# Sixteen Swaps on a Nanobody Against a HAD Domain-Containing Protein

The target is a HAD domain-containing protein from Burkholderiales.

Target sequence: MILFLDFDGVTHPFGCTIDQYFNRLNLLETWLRQQPGVNIVISSSWRVAHPFDEMQSFFSTDIQPRVIGATPIIKRDNWEQFDGEPPPTRFEREIEVTRWIAARAEPWHAWAALDDQAWLYKPFNPRVVLCDGRVGLTQRELARLDGILGLAPGLKV

Starting nanobody sequence: QVQLVETGGGLVQAGGSLRLSCAASGNTENINKFGWYRQAPGKQRELVAAIYLLGFTKYADSVQGRFTISRDNAKNAVYLQMNSLTPEDTAVYFCNAKQLPADYYYYLYDYWGQGTQVTVSS

Computed backbone of the complex, before any changes:
Amino acid sequence: MILFLDFDGVTHPFGCTIDQYFNRLNLLETWLRQQPGVNIVISSSWRVAHPFDEMQSFFSTDIQPRVIGATPIIKRDNWEQFDGEPPPTRFEREIEVTRWIAARAEPWHAWAALDDQAWLYKPFNPRVVLCDGRVGLTQRELARLDGILGLAPGLKV
Amino acid sequence: QVQLVETGGGLVQAGGSLRLSCAASGNTENINKFGWYRQAPGKQRELVAAIYLLGFTKYADSVQGRFTISRDNAKNAVYLQMNSLTPEDTAVYFCNAKQLPADYYYYLYDYWGQGTQVTVSS
Repeated sequence: MILFLDFDGVTHPFGCTIDQYFNRLNLLETWLRQQPGVNIVISSSWRVAHPFDEMQSFFSTDIQPRVIGATPIIKRDNWEQFDGEPPPTRFEREIEVTRWIAARAEPWHAWAALDDQAWLYKPFNPRVVLCDGRVGLTQRELARLDGILGLAPGLKV
Repeated sequence: QVQLVETGGGLVQAGGSLRLSCAASGNTENINKFGWYRQAPGKQRELVAAIYLLGFTKYADSVQGRFTISRDNAKNAVYLQMNSLTPEDTAVYFCNAKQLPADYYYYLYDYWGQGTQVTVSS
């Protein structure tokens, strides 16, 4: 099972100060420890500027092996990615997510995306959970992920 | 636009130390990475050290354990402490900054200083 994970507006509030970066990550990691079948693929714009090993290091050491990759980057001037045609101008993150899935040997994995920017996905995509970017992720978004991924809620006892 | 100014280069004897400084000015929001590169005569420019916004660092194998990169986010400055220098460290040292604008599809902007000469005599 794959969770495509944004950072800004998800793991921390959008536009936050540097000391607030990843301040919601403990909440996500608590959920990940309850859901051991879920792996992370980074979809954040941070992947453009930051090496994968740095972004992997933001996670706790027990979660780091579950951060397995990052989505491909759609570059506006790289028409070779699109057979010599202009890159798409809408739903760009959904396209990057879909390209990552298509490149795998097992393209039928259950997946969800956790993001704060609705316009990066086709309207009404049932696999996208939207955070309030002013706050970041909460328990409400994590409960939505359980439903989308076909997972049992945390402790049942 | 970002402007980068290097200081601290000069002549030093083998085994000595130098500290390079790079000050960034202009639109310095969202500078994700600072780097020090060097170019010796007849060689390609090579990465020496990099530091990212949250303090993650990378070093060339040839300088690991001898050089230390640091940044001061409040001053928009980056530093390279160079210890145990050898004649092979002789080069022009360049400050580099990489900036990711808020626009999802823009390329990473790439800024370079003019360089500072480091000469290590035997």

Every structure and every outcome below is a model's prediction, not a laboratory measurement, so whether any of these designs really binds is unknown.

## 1. L to G at position 54

First up was L to G at position 54, in the nanobody's CDR2 (numbers here simply count along each chain). Predicted call: far weaker binding, so the starting design stayed the incumbent.

L54 had been nestled among the target's I18, Y21, F22, W46 and F58, a largely greasy group. With glycine, the model found no bound arrangement it could trust, so there are no new contacts to compare. The likely reason is simple: glycine has no side chain to fill that pocket.

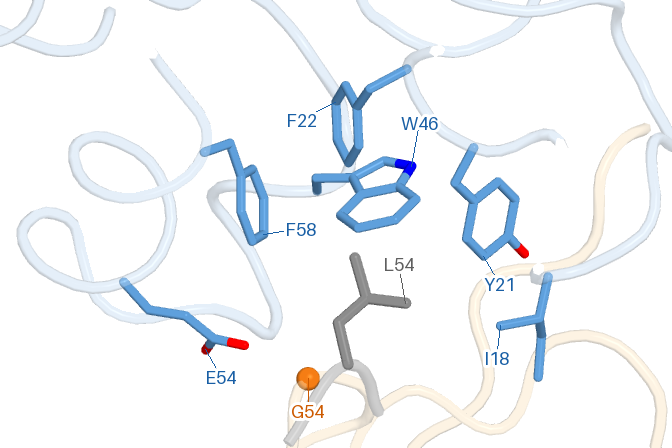
L to G at position 54, old side chain in gray and new one in orange, with the target's I18, Y21, F22, W46, E54 and F58 in blue. Each close-up shows one of several predicted models, with close polar atoms joined by dashes; the text follows the consensus of the predictions, so the two can differ.

## 2. Y to T at position 52

When Y to T at position 52 was modeled, the complex with the target was predicted to be strongly destabilized. The incumbent held.

Y52 is also in CDR2, where it lay against the target's H50, P51 and E54. The threonine version gave no dependable pose, so its contacts can't be read. Threonine is much smaller and has no aromatic ring, which probably left this patch poorly covered.

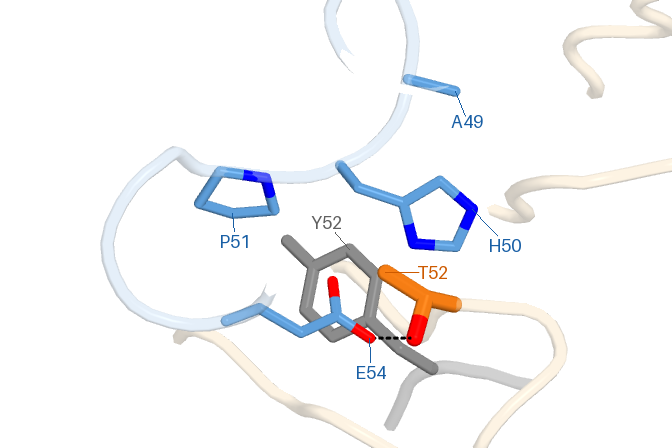
Y to T at position 52, shown with the target's A49, H50, P51 and E54.

## 3. L to F at position 100

With L to F at position 100 introduced, the predicted affinity of the binder for the target fell sharply, and the incumbent was kept.

This residue is in CDR3. As leucine it touched the target's S45, V48 and A49, two of them small residues. Phenylalanine is still greasy, but the model could not place the design reliably. A plausible reading is that the bulkier aromatic ring was too large for the space leucine had filled.

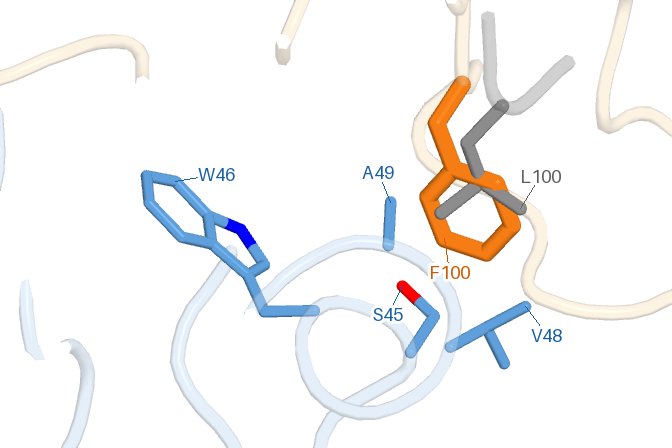
L to F at position 100, shown with the target's S45, W46, V48 and A49.

## 4. D to N at position 103 with Y to P at position 107

Against the target, the design carrying both D to N at position 103 and Y to P at position 107 was predicted to perform worse than the incumbent, which stayed in place.

Both positions are in CDR3, and neither original residue had a lasting contact with the target. Afterward N103 still had none, and P107 only grazed the target's D77. The changes came from neighbors: the binder's Y104 gained S45, V48 and a hydrogen bond to R93 but left E92, while L54 lost I18 and L100 lost S45. Proline stiffens a backbone, so it may have shifted the loop, but this pairing can't say which swap did the harm.

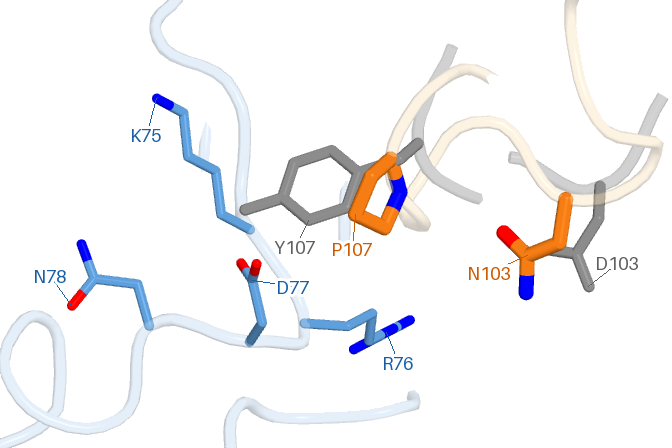
D to N at position 103 and Y to P at position 107, shown with the target's K75, R76, D77 and N78.

## 5. F to N at position 56 with Y to W at position 106

Bottom line on F to N at position 56 plus Y to W at position 106: much poorer predicted binding, and no change of incumbent.

F56, in CDR2, had rested on the target's P51, D53 and E54. Y106, in CDR3, had no steady partner. The pair yielded no pose worth trusting. Asparagine gives up the broad aromatic surface of phenylalanine, a likely cost, but tryptophan's share of the damage can't be separated out.

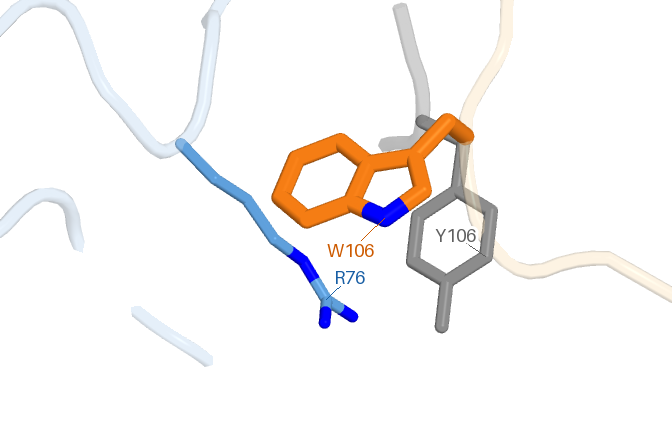
Y to W at position 106, with the variant laid onto the earlier design's pose, near the target's R76.

## 6. Y to L at position 52

Back to CDR2 for Y to L at position 52. Predicted call: binding greatly reduced, with the incumbent unchanged.

The tyrosine's contacts were again the target's H50, P51 and E54, and again the replacement left the model without a convincing pose. Leucine is greasy and larger than threonine, yet it fared no better in kind. What both lack is an aromatic ring, so the ring is probably what this spot misses.

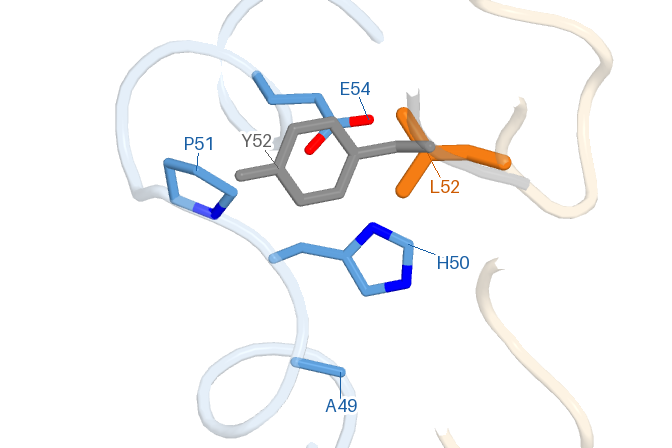
Y to L at position 52, shown with the target's A49, H50, P51 and E54.

## 7. Y to Q at position 107

When Y to Q at position 107 was modeled, the complex with the target was predicted to be about as stable as before. The incumbent stayed.

At this stage Y107 had no steady contact with the target, and neither did Q107. Trading an aromatic side chain for a polar one therefore had little at the interface to disturb, which fits the flat result.

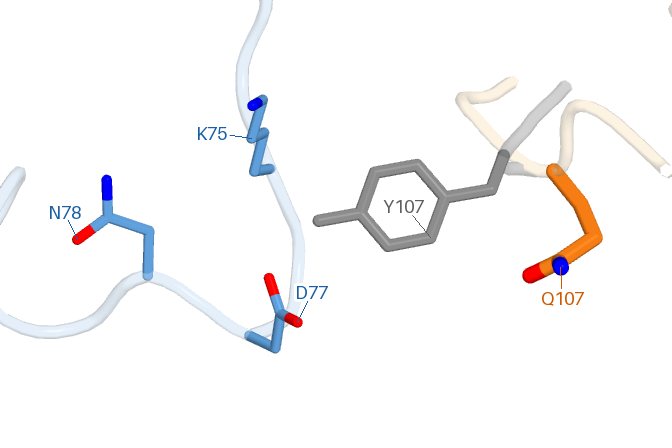
Y to Q at position 107, shown with the target's K75, D77 and N78.

## 8. Y to N at position 106

With Y to N at position 106 introduced, the predicted affinity of the binder for the target rose by a large margin. This design became the new incumbent, and N106 was carried forward.

The old tyrosine had no settled contact. The asparagine touched the target's V48 and I73, and its side chain hydrogen-bonded to both the backbone of I74 and to E96. Next door, the binder's Y105 left R76 for E96 and L120, adding a hydrogen bond to E96. There were small losses too: L100 lost S45, and Y104 lost E92. A short, polar side chain probably suits this spot because it can sit close and still hydrogen-bond.

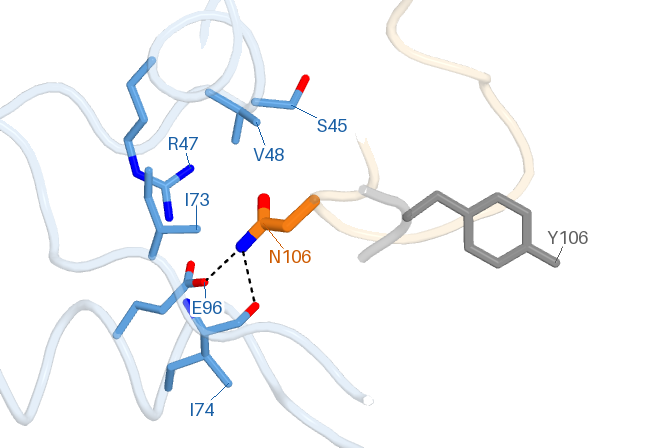
Y to N at position 106, with the old binder laid onto the new pose, near the target's S45, R47, V48, I73, I74 and E96.

## 9. N to R at position 30

Against the target, the design with N to R at position 30 was predicted to perform better than the incumbent. It took over, now carrying R30 and N106.

Position 30 is in CDR1, where the asparagine had merely brushed the target's Y21. The arginine formed a salt bridge with D8. Opposite charges attract, and that new pairing is the likely source of the gain.

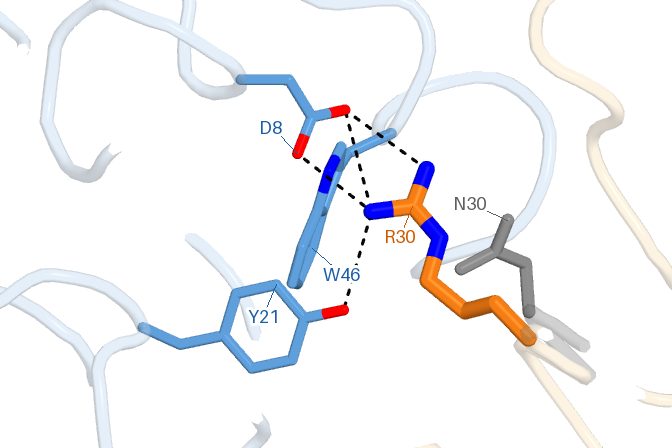
N to R at position 30, shown with the target's D8, Y21 and W46.

## 10. A to Y at position 102

Bottom line on A to Y at position 102: predicted binding was essentially unaffected, so the incumbent was retained.

A102, in CDR3, had little more than a glancing touch on the target's F14. Tyrosine settled against that same residue more fully, one aromatic ring meeting another. On paper that looks helpful, yet the prediction barely moved, and the contacts don't explain why.

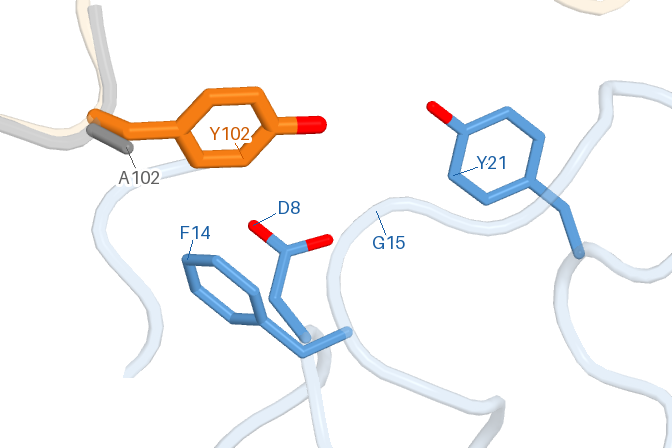
A to Y at position 102, shown with the target's D8, F14, G15 and Y21.

## 11. L to I at position 54

Next came L to I at position 54, a far gentler change than the earlier glycine. Predicted call: weaker binding, and the incumbent stayed put.

Isoleucine kept the target's Y21, F22 and F58 but lost I18 and W46. The two side chains are equally greasy and have the same number of atoms, so shape is the probable difference: isoleucine branches closer to the backbone and seems to fill this pocket less completely.

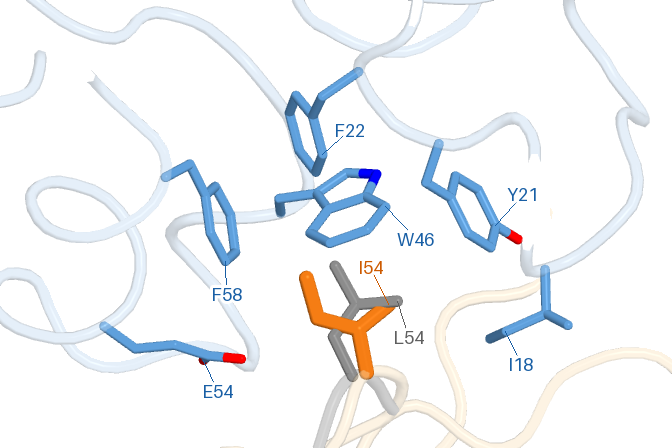
L to I at position 54, shown with the target's I18, Y21, F22, W46, E54 and F58.

## 12. N to R at position 106

When N to R at position 106 was modeled, the complex with the target was predicted to be destabilized, so N106 remained in the incumbent.

The arginine held none of the asparagine's contacts: V48, I73, the backbone of I74 and E96 all went. The binder's L100 picked up the target's S45, which evidently didn't make up for it. Arginine is long and charged, and probably too big to settle where the compact asparagine did.

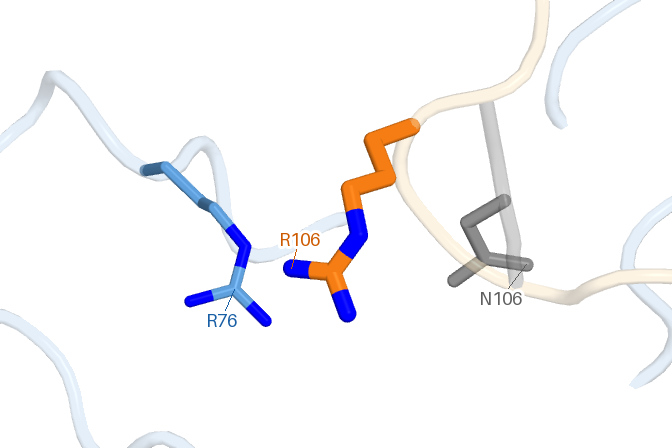
N to R at position 106, with the old binder laid onto the new pose, near the target's R76.

## 13. N to D at position 32 with P to N at position 101

With N to D at position 32 and P to N at position 101 introduced together, the predicted affinity of the binder for the target rose. This design became the incumbent, carrying R30, D32, N101 and N106.

D32, in CDR1, kept what N32 had: contact with the target's A49 and H50, and a hydrogen bond to H50. Position 101, in CDR3, had no steady contact before or after. The visible gains were elsewhere in CDR3, where L100 reached S45, and Y107 met K75 and hydrogen-bonded to D77. Losing proline may have let the loop adjust, but the two swaps can't be given separate credit.

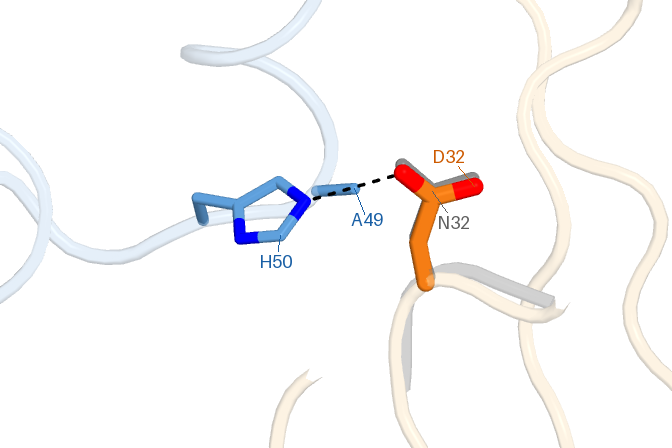
N to D at position 32, shown with the target's A49 and H50.

## 14. D to T at position 32

Against the target, the design with D to T at position 32 was predicted to perform far worse than the incumbent, which was kept.

Threonine still touched the target's A49 and H50, but the hydrogen bond to H50 was gone. So were R30's salt bridge with D8, its contact with W46, and L100's contact with A49. Asparagine and aspartate had both held that hydrogen bond, so its loss is a reasonable suspect.

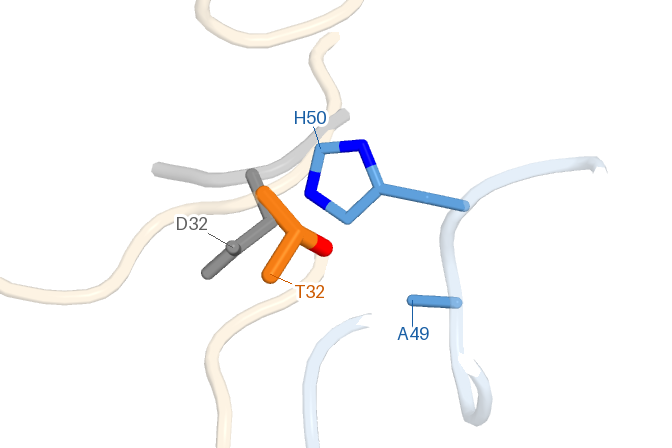
D to T at position 32, shown with the target's A49 and H50.

## 15. Y to T at position 52 with N to G at position 106

Bottom line on Y to T at position 52 combined with N to G at position 106: much poorer predicted binding, leaving the incumbent as it was.

T52 kept contact with the target's E54 and hydrogen-bonded to it, but lost H50 and P51. G106 just skimmed V48. The binder's K33 gained a hydrogen bond to the backbone of A49, while L53 lost W46, L54 lost Y21 and K58 lost P51. Both new residues are smaller than those they replaced, which likely thinned the interface, though the blame can't be divided.

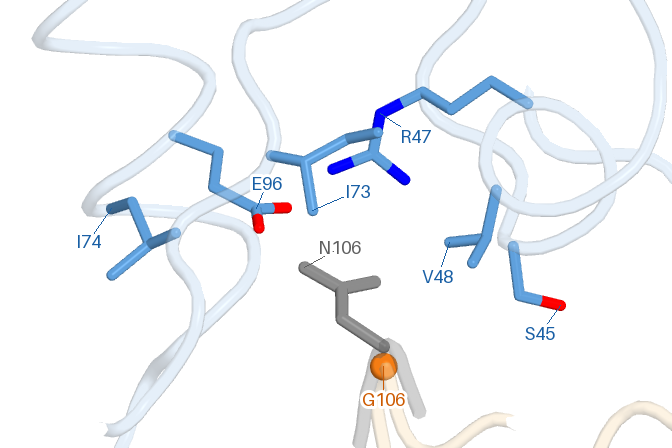
N to G at position 106, shown with the target's S45, R47, V48, I73, I74 and E96.

## 16. L to V at position 108

Last was L to V at position 108, in CDR3. Predicted call: no real change in binding, so the incumbent stood.

L108 had touched the target's V48 and A49, and valine kept only V48. Valine is slightly smaller but just as greasy, so the loss was probably minor.

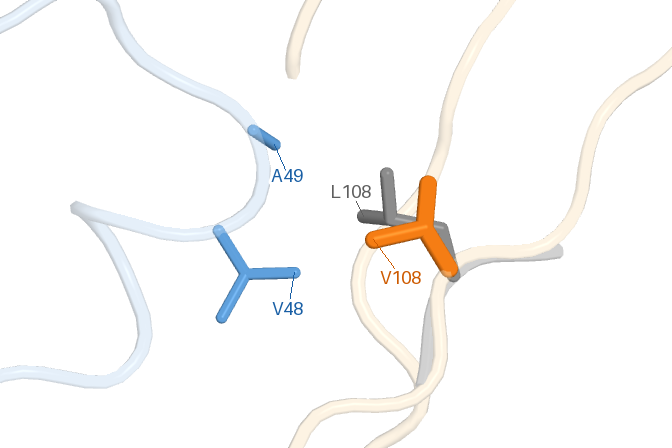
L to V at position 108, shown with the target's V48 and A49.

## The best design

The overall best was the design from trial 13, with N30R, N32D, P101N and Y106N. It was predicted to bind far better than the starting nanobody.

Best design sequence: QVQLVETGGGLVQAGGSLRLSCAASGNTERIDKFGWYRQAPGKQRELVAAIYLLGFTKYADSVQGRFTISRDNAKNAVYLQMNSLTPEDTAVYFCNAKQLNADYYNYLYDYWGQGTQVTVSS

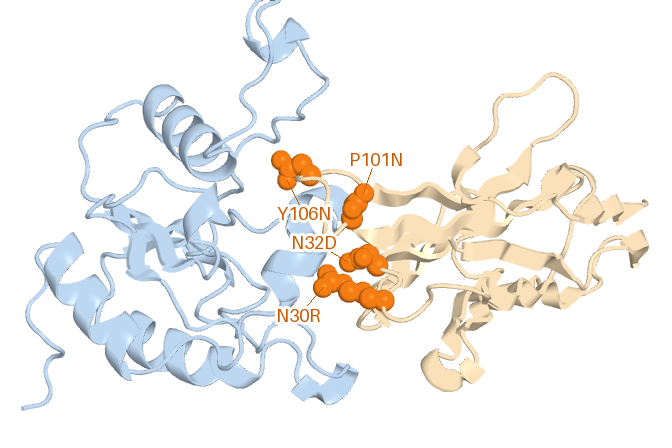
The whole complex, with the target in pale blue, the binder in pale orange, and the side chains that differ from the start as orange spheres.

## What this target wants from a binder

The predictions favor a greasy, well-filled CDR2. Position 54 wants leucine, since glycine and even isoleucine did worse against the pocket around the target's I18, Y21, F22, W46 and F58. Position 52 wants tyrosine's ring over H50, P51 and E54. F56 probably matters too, though it was only tested alongside another swap. K58's salt bridge with D53 looks worth keeping, but was never tested.

In CDR1, the predictions favor arginine at 30 to pair with D8, and a side chain at 32 that hydrogen-bonds to H50. Aspartate and asparagine both do so; threonine did not.

In CDR3, position 106 favors a compact, polar asparagine over tyrosine or arginine, and position 100 favors leucine over phenylalanine. Positions 102 and 108 look tolerant. Position 107 tolerated glutamine early on, but its tyrosine later gained contacts with K75 and D77, so that freedom may not carry over.

What to avoid, then, is shrinking the CDR2 side chains, crowding positions 100 and 106, and giving up the hydrogen bond to H50.